The starting design is an 89-residue helical minibinder, modelled against the small ribosomal subunit protein eS19 from Candidatus Altarchaeales. Every structure and binding outcome described here is a computational prediction, with no measurement behind it.

The target sequence: MATPYEVKPEKFIPEVADDLKNNIKLKKPDWTSFIKTGAHKERQPDDENWWWMRSASILRQIYMKGPVGVQRLRGVYGGRKNKGVKPEKAYKGGGKIIRVILQEFDNIGFTEKADKGRRVTPKGQAYMDTIALRILKETG

The starting binder: GKLTVDLLLSIGQDIFDKYVEKYNIDENKIDDLVFYGFAYGMAKYGYMKGTDLEEVKKKMKEIKKKLSKKEIKYFLKIYKEFLKVLKNN

The two are predicted to dock like this:
Amino acid sequence: MATPYEVKPEKFIPEVADDLKNNIKLKKPDWTSFIKTGAHKERQPDDENWWWMRSASILRQIYMKGPVGVQRLRGVYGGRKNKGVKPEKAYKGGGKIIRVILQEFDNIGFTEKADKGRRVTPKGQAYMDTIALRILKETG
Amino acid sequence: GKLTVDLLLSIGQDIFDKYVEKYNIDENKIDDLVFYGFAYGMAKYGYMKGTDLEEVKKKMKEIKKKLSKKEIKYFLKIYKEFLKVLKNN
């Protein structure tokens, strides 16, 4: 049995990103097509792969550390923490990118709401384990 | 080095959240305009290449037609603060 814990993130995240893009075809907002990250200049075929890379990274975080909330995820993917000041209700302005990605993972059944944030569903766990197994078979 | 697009998006999100809380903004009405604005600014100031600036401007104009003067004013406050980050790095 293979899990994401047994594969280096540097190999795992790009493989999940490719699968989310090409097989799952995870939806993304139109404005994301106009953002190009410099970190992917060496990846000539897809300067626009950043959305799927972020989605894969988020799904891995939820798999490994779930349940995980939007605010904690923001701490992982940015240089600056949210100010955190809010009324007694959940923070509604936080992490548009993360919130959109989580909504899409909920829609396809990979994640679900828990008491504190989101956790991976059995479907999402099986998906991630399948990708991990594929990588380990290819690299021995 | 120069700030990455990923870090700039996080900074932009923090600015957006600050103004949402301060002015009790309905973020769902302006979020697309705000993120198109972030894309426009990052491309204009050279943090990324290959962005069709005229198409982004066209999309922003279409969204602005559906917004109130107040909502556009909030967008401008957010965008101006984001520009300061772009110019200072």

The binder's first helix lies across the target, with Val5, Leu7 and Leu9 resting on target Thr37, Gly79 and Ile35, and Gln13 hydrogen bonding to the backbone of target Lys96. On the same helix, Asp6 forms a salt bridge with target Arg54, while Asp14 and Asp17 pair with target Arg74.

From the second helix, Asp31 pairs with target Lys96, and Asp32, Phe35 and Tyr36 gather around target Trp31. Binder Tyr36, Ala39, Thr51, Glu55 and Val56 surround target Phe34, and binder Met48 lies against target Ile35 and Lys36. Each design below mutates the best binder so far, the incumbent, and is compared with it.

The first design combines p.Gln13Leu with p.Glu27Arg and is predicted to bind more weakly. Leucine lacks the amide through which Gln13 bonds to the target backbone, and arginine reverses the charge at a second-helix position that has no steady partner. No reliable pose emerges, and either mutation could be responsible.

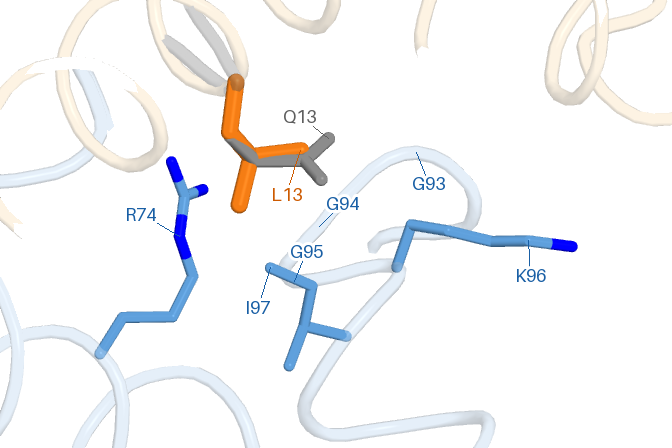
The p.Gln13Leu mutation, overlaid on the earlier pose near target Gly95 and Lys96, with the old side chain gray, the new one orange and target residues blue. Dashes in these pictures mark polar contacts in a single prediction; only those that persist from model to model count as bonds in the text.

With p.Phe35Asp and p.Thr51Trp together, predicted affinity decreases. In the incumbent, Phe35 leans on target Trp31 and Lys96, while Thr51, in a loop, touches target Phe34 and hydrogen bonds to its backbone. A charge in place of a ring, or extra bulk in the loop, could spoil that fit, but the variant's placement is too uncertain to tell.

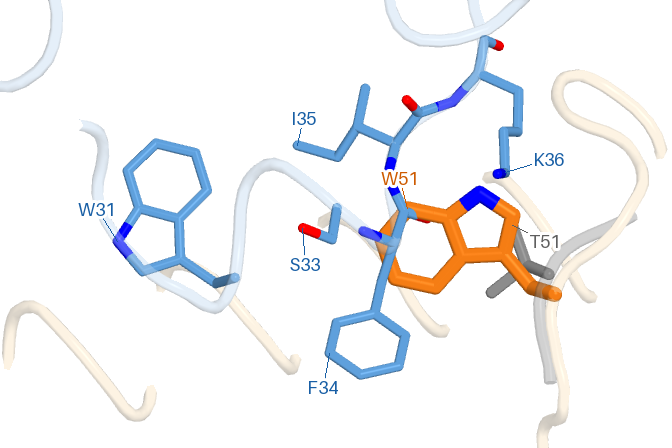
The p.Thr51Trp mutation, overlaid on the earlier pose beside target Trp31, Phe34 and Ile35.

The single mutation p.Asp31Ser is computed to be favorable. Asp31 loses its salt bridge to target Lys96, which the serine only grazes, but binder Glu27 now pairs with that lysine instead. The smaller, neutral residue may free the lysine to reach a better-placed partner. This design becomes the incumbent.

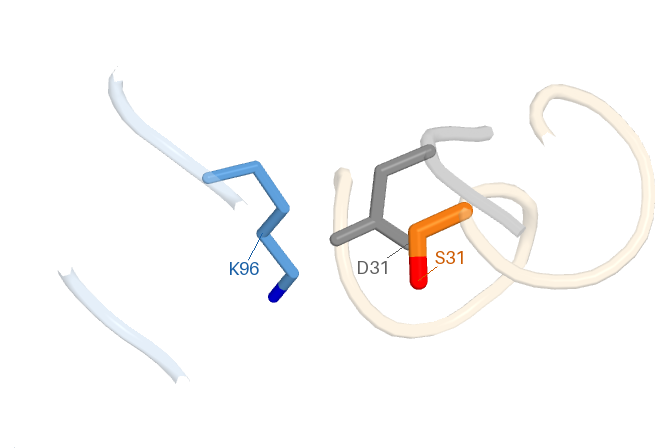
The p.Asp31Ser mutation next to target Lys96.

One position along, p.Asp32Glu is predicted to be deleterious. Asp32 sits against target Trp31, and the glutamate variant has no dependable pose. Since the charge is unchanged, the added length is the likely difficulty.

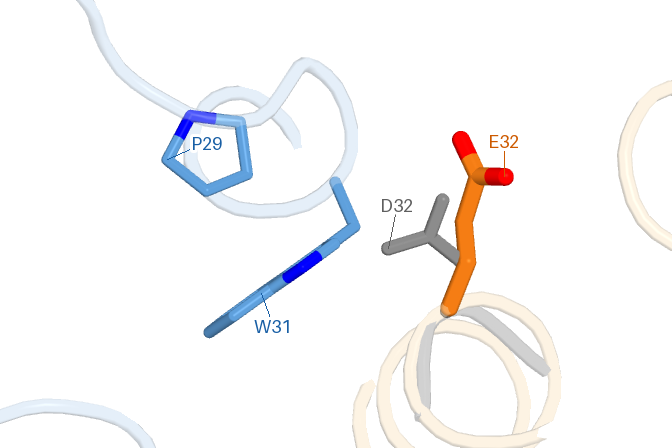
The p.Asp32Glu mutation with target Pro29 and Trp31.

In the third helix, p.Glu55Trp makes computed binding go down sharply. Glu55 forms part of the wall around target Phe34. Tryptophan can stack with phenylalanine in principle, but here it may be too large for an already occupied space, and the prediction settles on no clear arrangement.

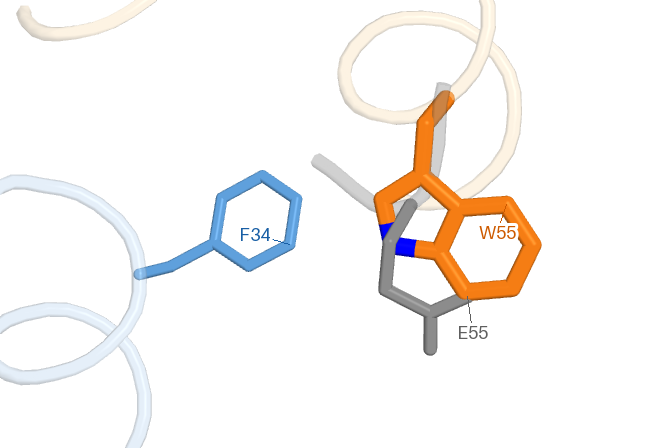
The p.Glu55Trp mutation beside target Phe34.

The design carrying p.Gln13Phe is predicted to bind more weakly. In the current incumbent, Gln13 lies against target Gly94, in a glycine-rich stretch that offers mostly backbone. A rigid, nonpolar ring may suit that surface less than a flexible amide does, though there is no trustworthy pose to inspect.

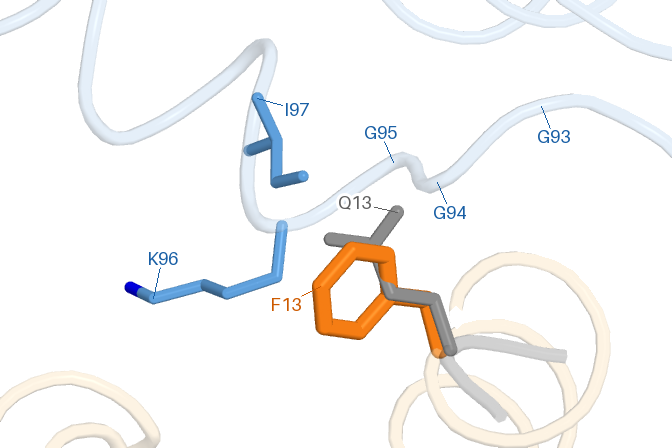
The p.Gln13Phe mutation along target Gly93 to Ile97.

The loop mutation p.Lys49Ile is computed to be strongly unfavorable. Lys49 only brushes target Lys36, and the variant cannot be placed with confidence, so the contacts do not explain a loss this large. A branched, hydrophobic residue might disturb the loop that carries binder Met48 and Thr51.

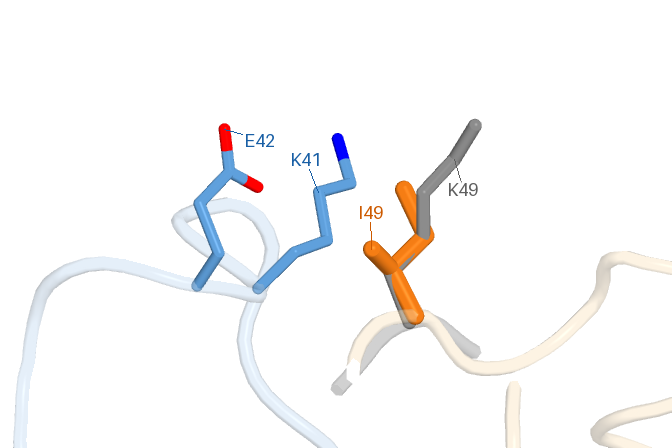
The p.Lys49Ile mutation, overlaid on the earlier pose with target Lys41 and Glu42.

Back on the first helix, p.Leu7Glu is predicted to be neutral. Leucine rests on target Gly79, whereas glutamate skims target Gly79, Arg80 and Lys81. The nearby positive charges may offset the lost packing. The incumbent keeps Leu7.

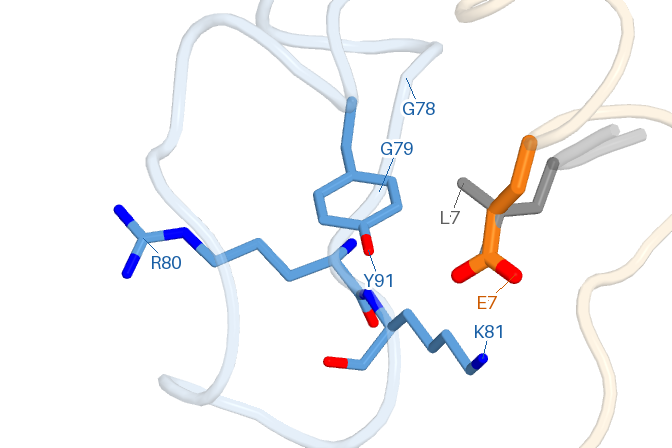
The p.Leu7Glu mutation near target Gly79, Arg80, Lys81 and Tyr91.

When p.Phe35Ser is paired with p.Tyr36Thr, predicted affinity decreases steeply. In the incumbent, Phe35 contacts target Trp31, Lys96 and Ile97, and Tyr36 spans target Trp31 and Phe34. Small polar side chains probably cannot cover this largely hydrophobic patch, and no convincing complex appears. The cost cannot be divided between the two mutations.

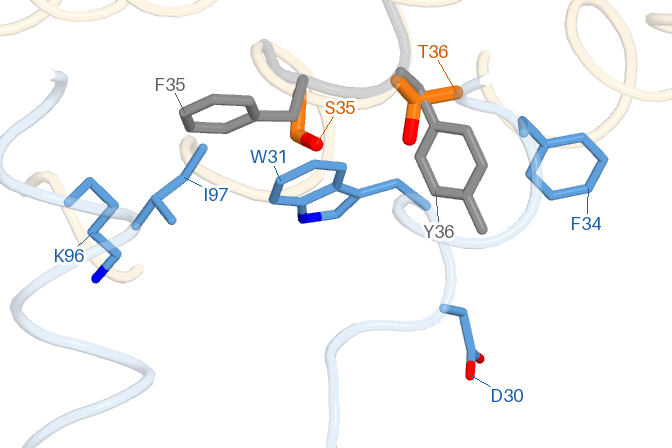
The p.Phe35Ser and p.Tyr36Thr mutations, overlaid on the earlier pose by target Trp31, Phe34, Lys96 and Ile97.

With p.Met48Leu, the design is predicted to bind much more weakly. Met48 stretches along target Ile35 and Lys36, and the leucine variant's position is unresolved. Both residues are hydrophobic, which suggests that methionine's slim, flexible shape matters in a way a shorter, branched chain cannot reproduce.

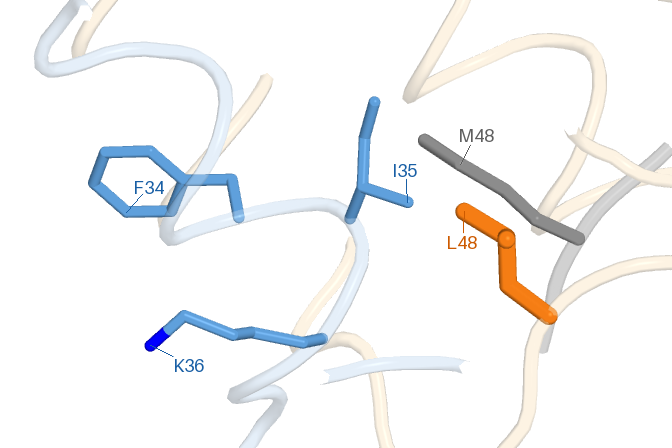
The p.Met48Leu mutation with target Phe34, Ile35 and Lys36.

The mutation p.Asp17Glu is predicted to be beneficial. In the incumbent, Asp17 pairs with target Arg99; glutamate engages both Arg74 and Arg99 and hydrogen bonds to the backbone of target Gly95. Elsewhere, binder Gln13 gains a bond to the backbone of target Ile97, and binder Ala39 and Met42 settle against target Phe34 and Ile35. The extra reach seems to help the whole binder seat itself. Glu17 joins Ser31 in the new incumbent.

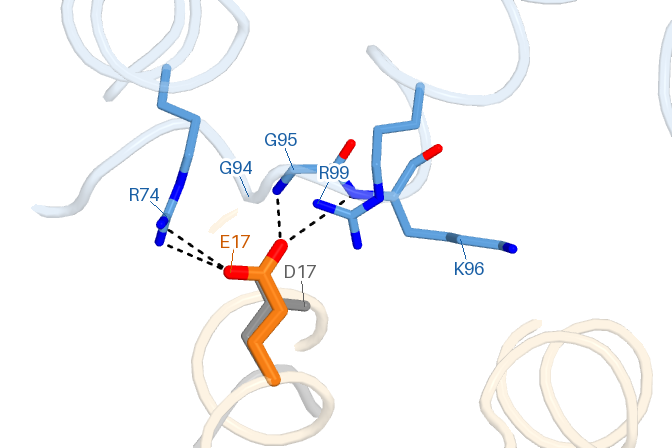
The p.Asp17Glu mutation among target Arg74, Gly95 and Arg99.

On this background, p.Gln13Ile makes computed binding go down. Isoleucine keeps the packing against target Gly94 and Ile97 but loses the hydrogen bonds to the backbone of target Lys96 and Ile97. Filling the space is apparently only part of glutamine's job.

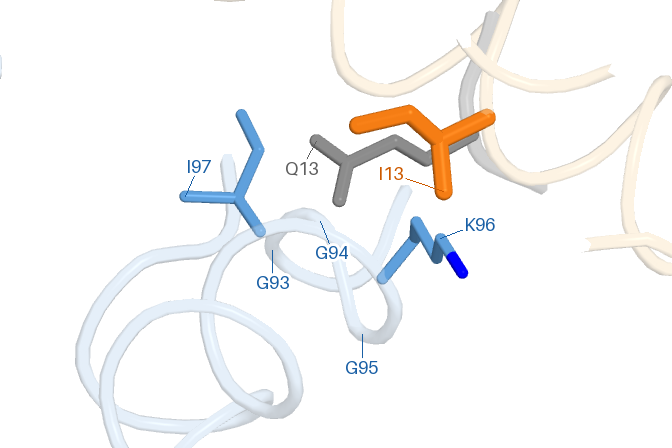
The p.Gln13Ile mutation beside target Gly94, Lys96 and Ile97.

The design combining p.Asp6Glu and p.Asp14Asn is predicted to bind much more tightly. Asp6 merely rests on target Thr37 in the incumbent, whereas Glu6 forms a salt bridge with target Arg54. Asn14 trades a salt bridge with target Arg74 for a hydrogen bond and adds a bond to the backbone of target Lys92, plausibly because an amide can donate as well as accept. Binder Glu27 also packs against target Lys96, while Glu17 loses its bridge to target Arg99. Neither mutation can be credited alone, and both pass into the new incumbent.

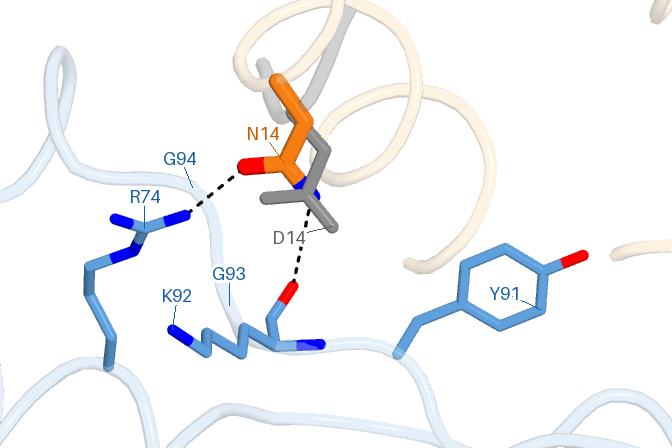
The p.Asp14Asn mutation near target Arg74, Tyr91 and Lys92.

Next, p.Gln13Trp is predicted to be strongly deleterious. The ring lies along target Gly94, Gly95 and Lys96 without glutamine's backbone hydrogen bonds. Binder Glu27 also lets go of target Lys96, and Ala39 of target Ile35, so the bulk appears to disturb the fit well beyond its own site.

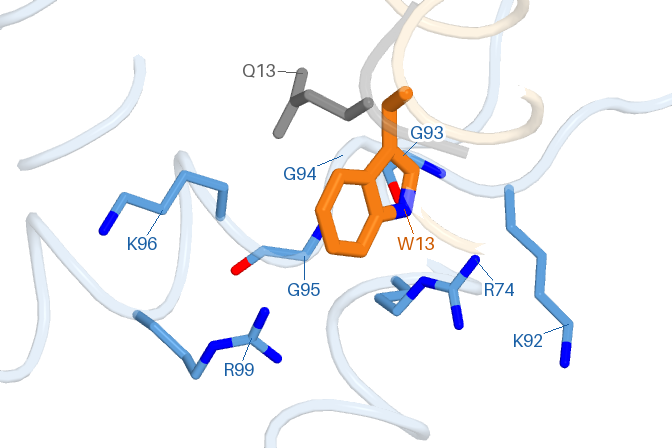
The p.Gln13Trp mutation with target Gly94, Gly95 and Lys96.

In the loop, p.Tyr47His leaves predicted affinity about the same. Tyrosine makes only glancing contact with target His40, and histidine has no consistent partner, so there seems little to lose. The incumbent stands.

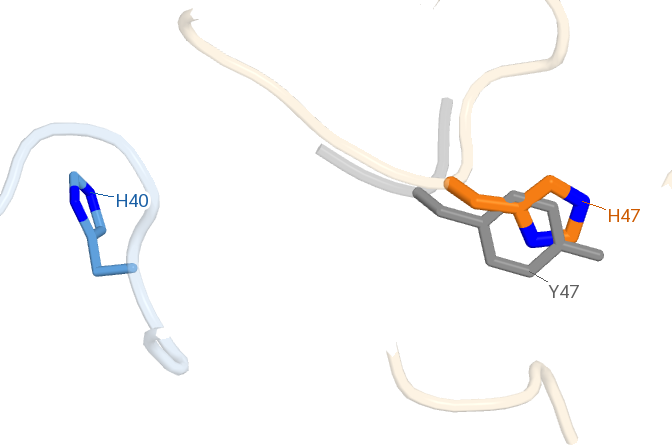
The p.Tyr47His mutation near target His40.

With p.Leu9Phe, computed binding goes down markedly. Leu9 fits against target Ile35, but phenylalanine meets target Trp31, Thr32 and Trp50 instead, and the binder shifts. Its Val5 and Glu6 pick up target Trp50 and Ser31 bonds to target Lys96, while Val5 leaves target Thr37 and Gln13 loses its hold on target Ile97. The new contacts apparently do not repay the displacement.

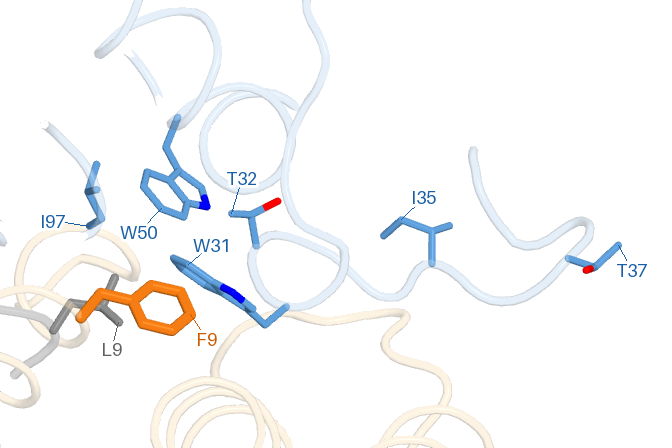
The p.Leu9Phe mutation among target Trp31, Thr32, Ile35 and Trp50.

On the second helix, p.Met42Trp is computed to be highly unfavorable. Methionine just reaches target Ile35, and tryptophan just reaches target Lys36, so the local contacts explain little. Farther away, binder Asn14, Glu27 and Asp32 lose interactions with target Arg74, Lys96 and Trp31, respectively, although binder Val5 and Glu17 gain contacts. The large ring may unsettle the interface indirectly.

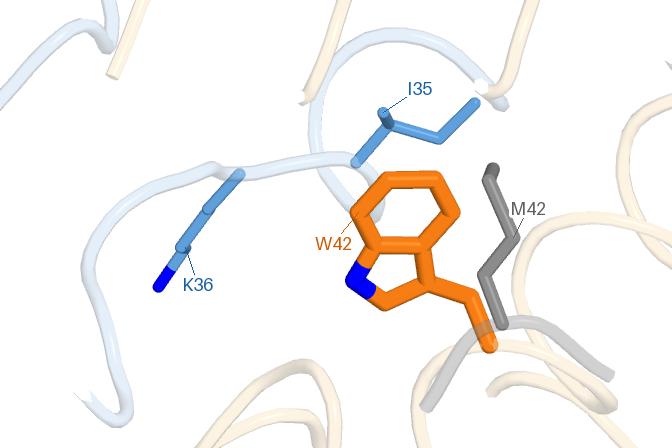
The p.Met42Trp mutation beside target Ile35 and Lys36.

The mutation p.Glu6Gln is predicted to be neutral. Glutamine replaces the salt bridge to target Arg54 with a hydrogen bond and touches target Thr37, while binder Ala39 loses contact with target Ile35. A polar group that reaches the arginine seems sufficient, with or without a charge. Glu6 stays.

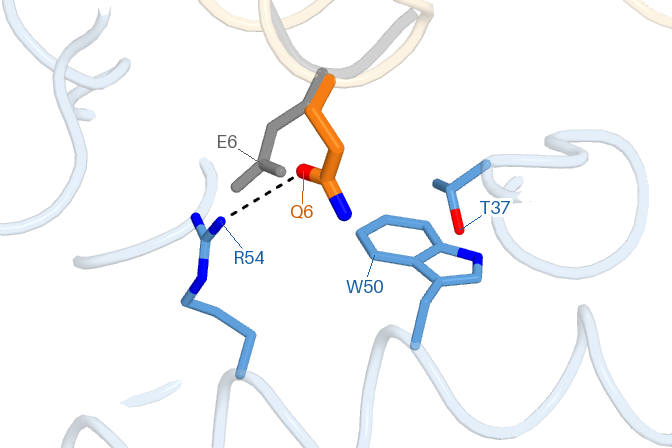
The p.Glu6Gln mutation with target Thr37, Trp50 and Arg54.

With p.Ser10Asp and p.Asn14Tyr together, predicted affinity decreases. Asp10 keeps serine's contact with target Gly93 and adds a backbone-to-backbone hydrogen bond with target Gly94. Tyr14 leans on target Lys92 but gives up asparagine's hydrogen bonds. Binder Glu6 exchanges its bridge to target Arg54 for contact with Thr37, and Leu7 leaves target Tyr91, while Glu17 gains contacts with target Gly94 and Gly95. The lost polar links may outweigh the gains, though the two mutations' effects cannot be separated.

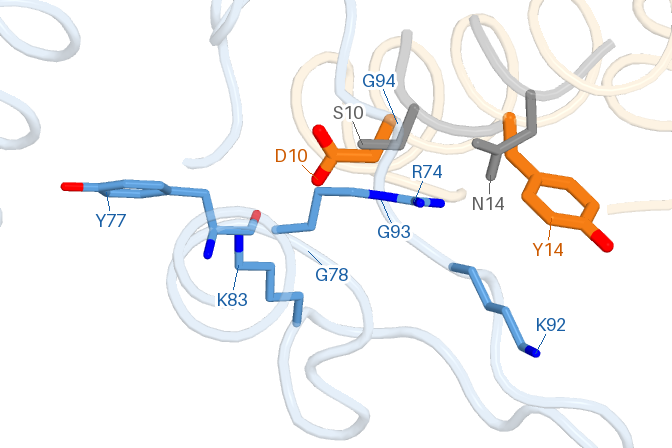
The p.Ser10Asp and p.Asn14Tyr mutations near target Arg74, Lys92, Gly93 and Gly94.

The best design overall carries p.Asp6Glu, p.Asp14Asn, p.Asp17Glu and p.Asp31Ser. It has a confidently modelled interface and is predicted to bind much more tightly than the starting design.

Its sequence: GKLTVELLLSIGQNIFEKYVEKYNIDENKISDLVFYGFAYGMAKYGYMKGTDLEEVKKKMKEIKKKLSKKEIKYFLKIYKEFLKVLKNN

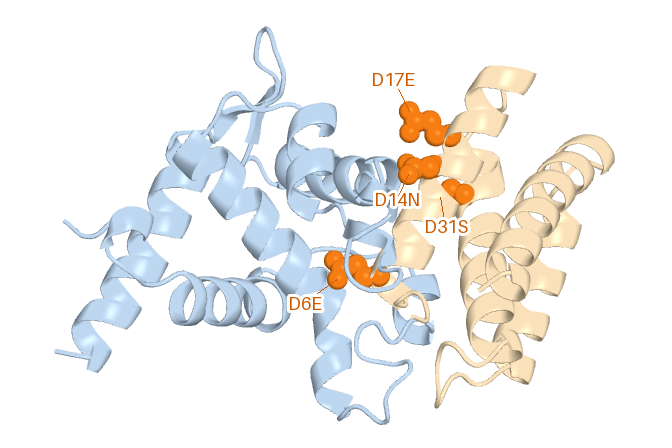
The whole final complex, with the target pale blue, the binder pale orange and the side chains that differ from the start as orange spheres.

Against this target, the predictions favor a first helix whose polar side chains reach arginines and exposed backbone. That means glutamate or glutamine at binder position 6 for target Arg54, and glutamate at 17 for target Arg74. Asn14, favored in combination with Glu6, links target Arg74 to the Lys92 backbone. Gln13 bonds to the backbone of target Lys96 and Ile97, and every design with a hydrophobic or aromatic replacement fares worse. On the second helix, serine is preferred to aspartate at 31, with Glu27 pairing with target Lys96.

The predictions also favor a close-fitting cover for target Trp31, Phe34 and Ile35: aromatic rings at binder positions 35 and 36, leucine at 9, a short aspartate at 32 and a flexible methionine at 48. Binder positions 7 and 47 tolerate the substitutions tried. The changes to avoid are large rings at 9, 13, 42 and 55, branched replacements for Met48 or Lys49, and shrinking the Phe35 and Tyr36 pair to small polar residues.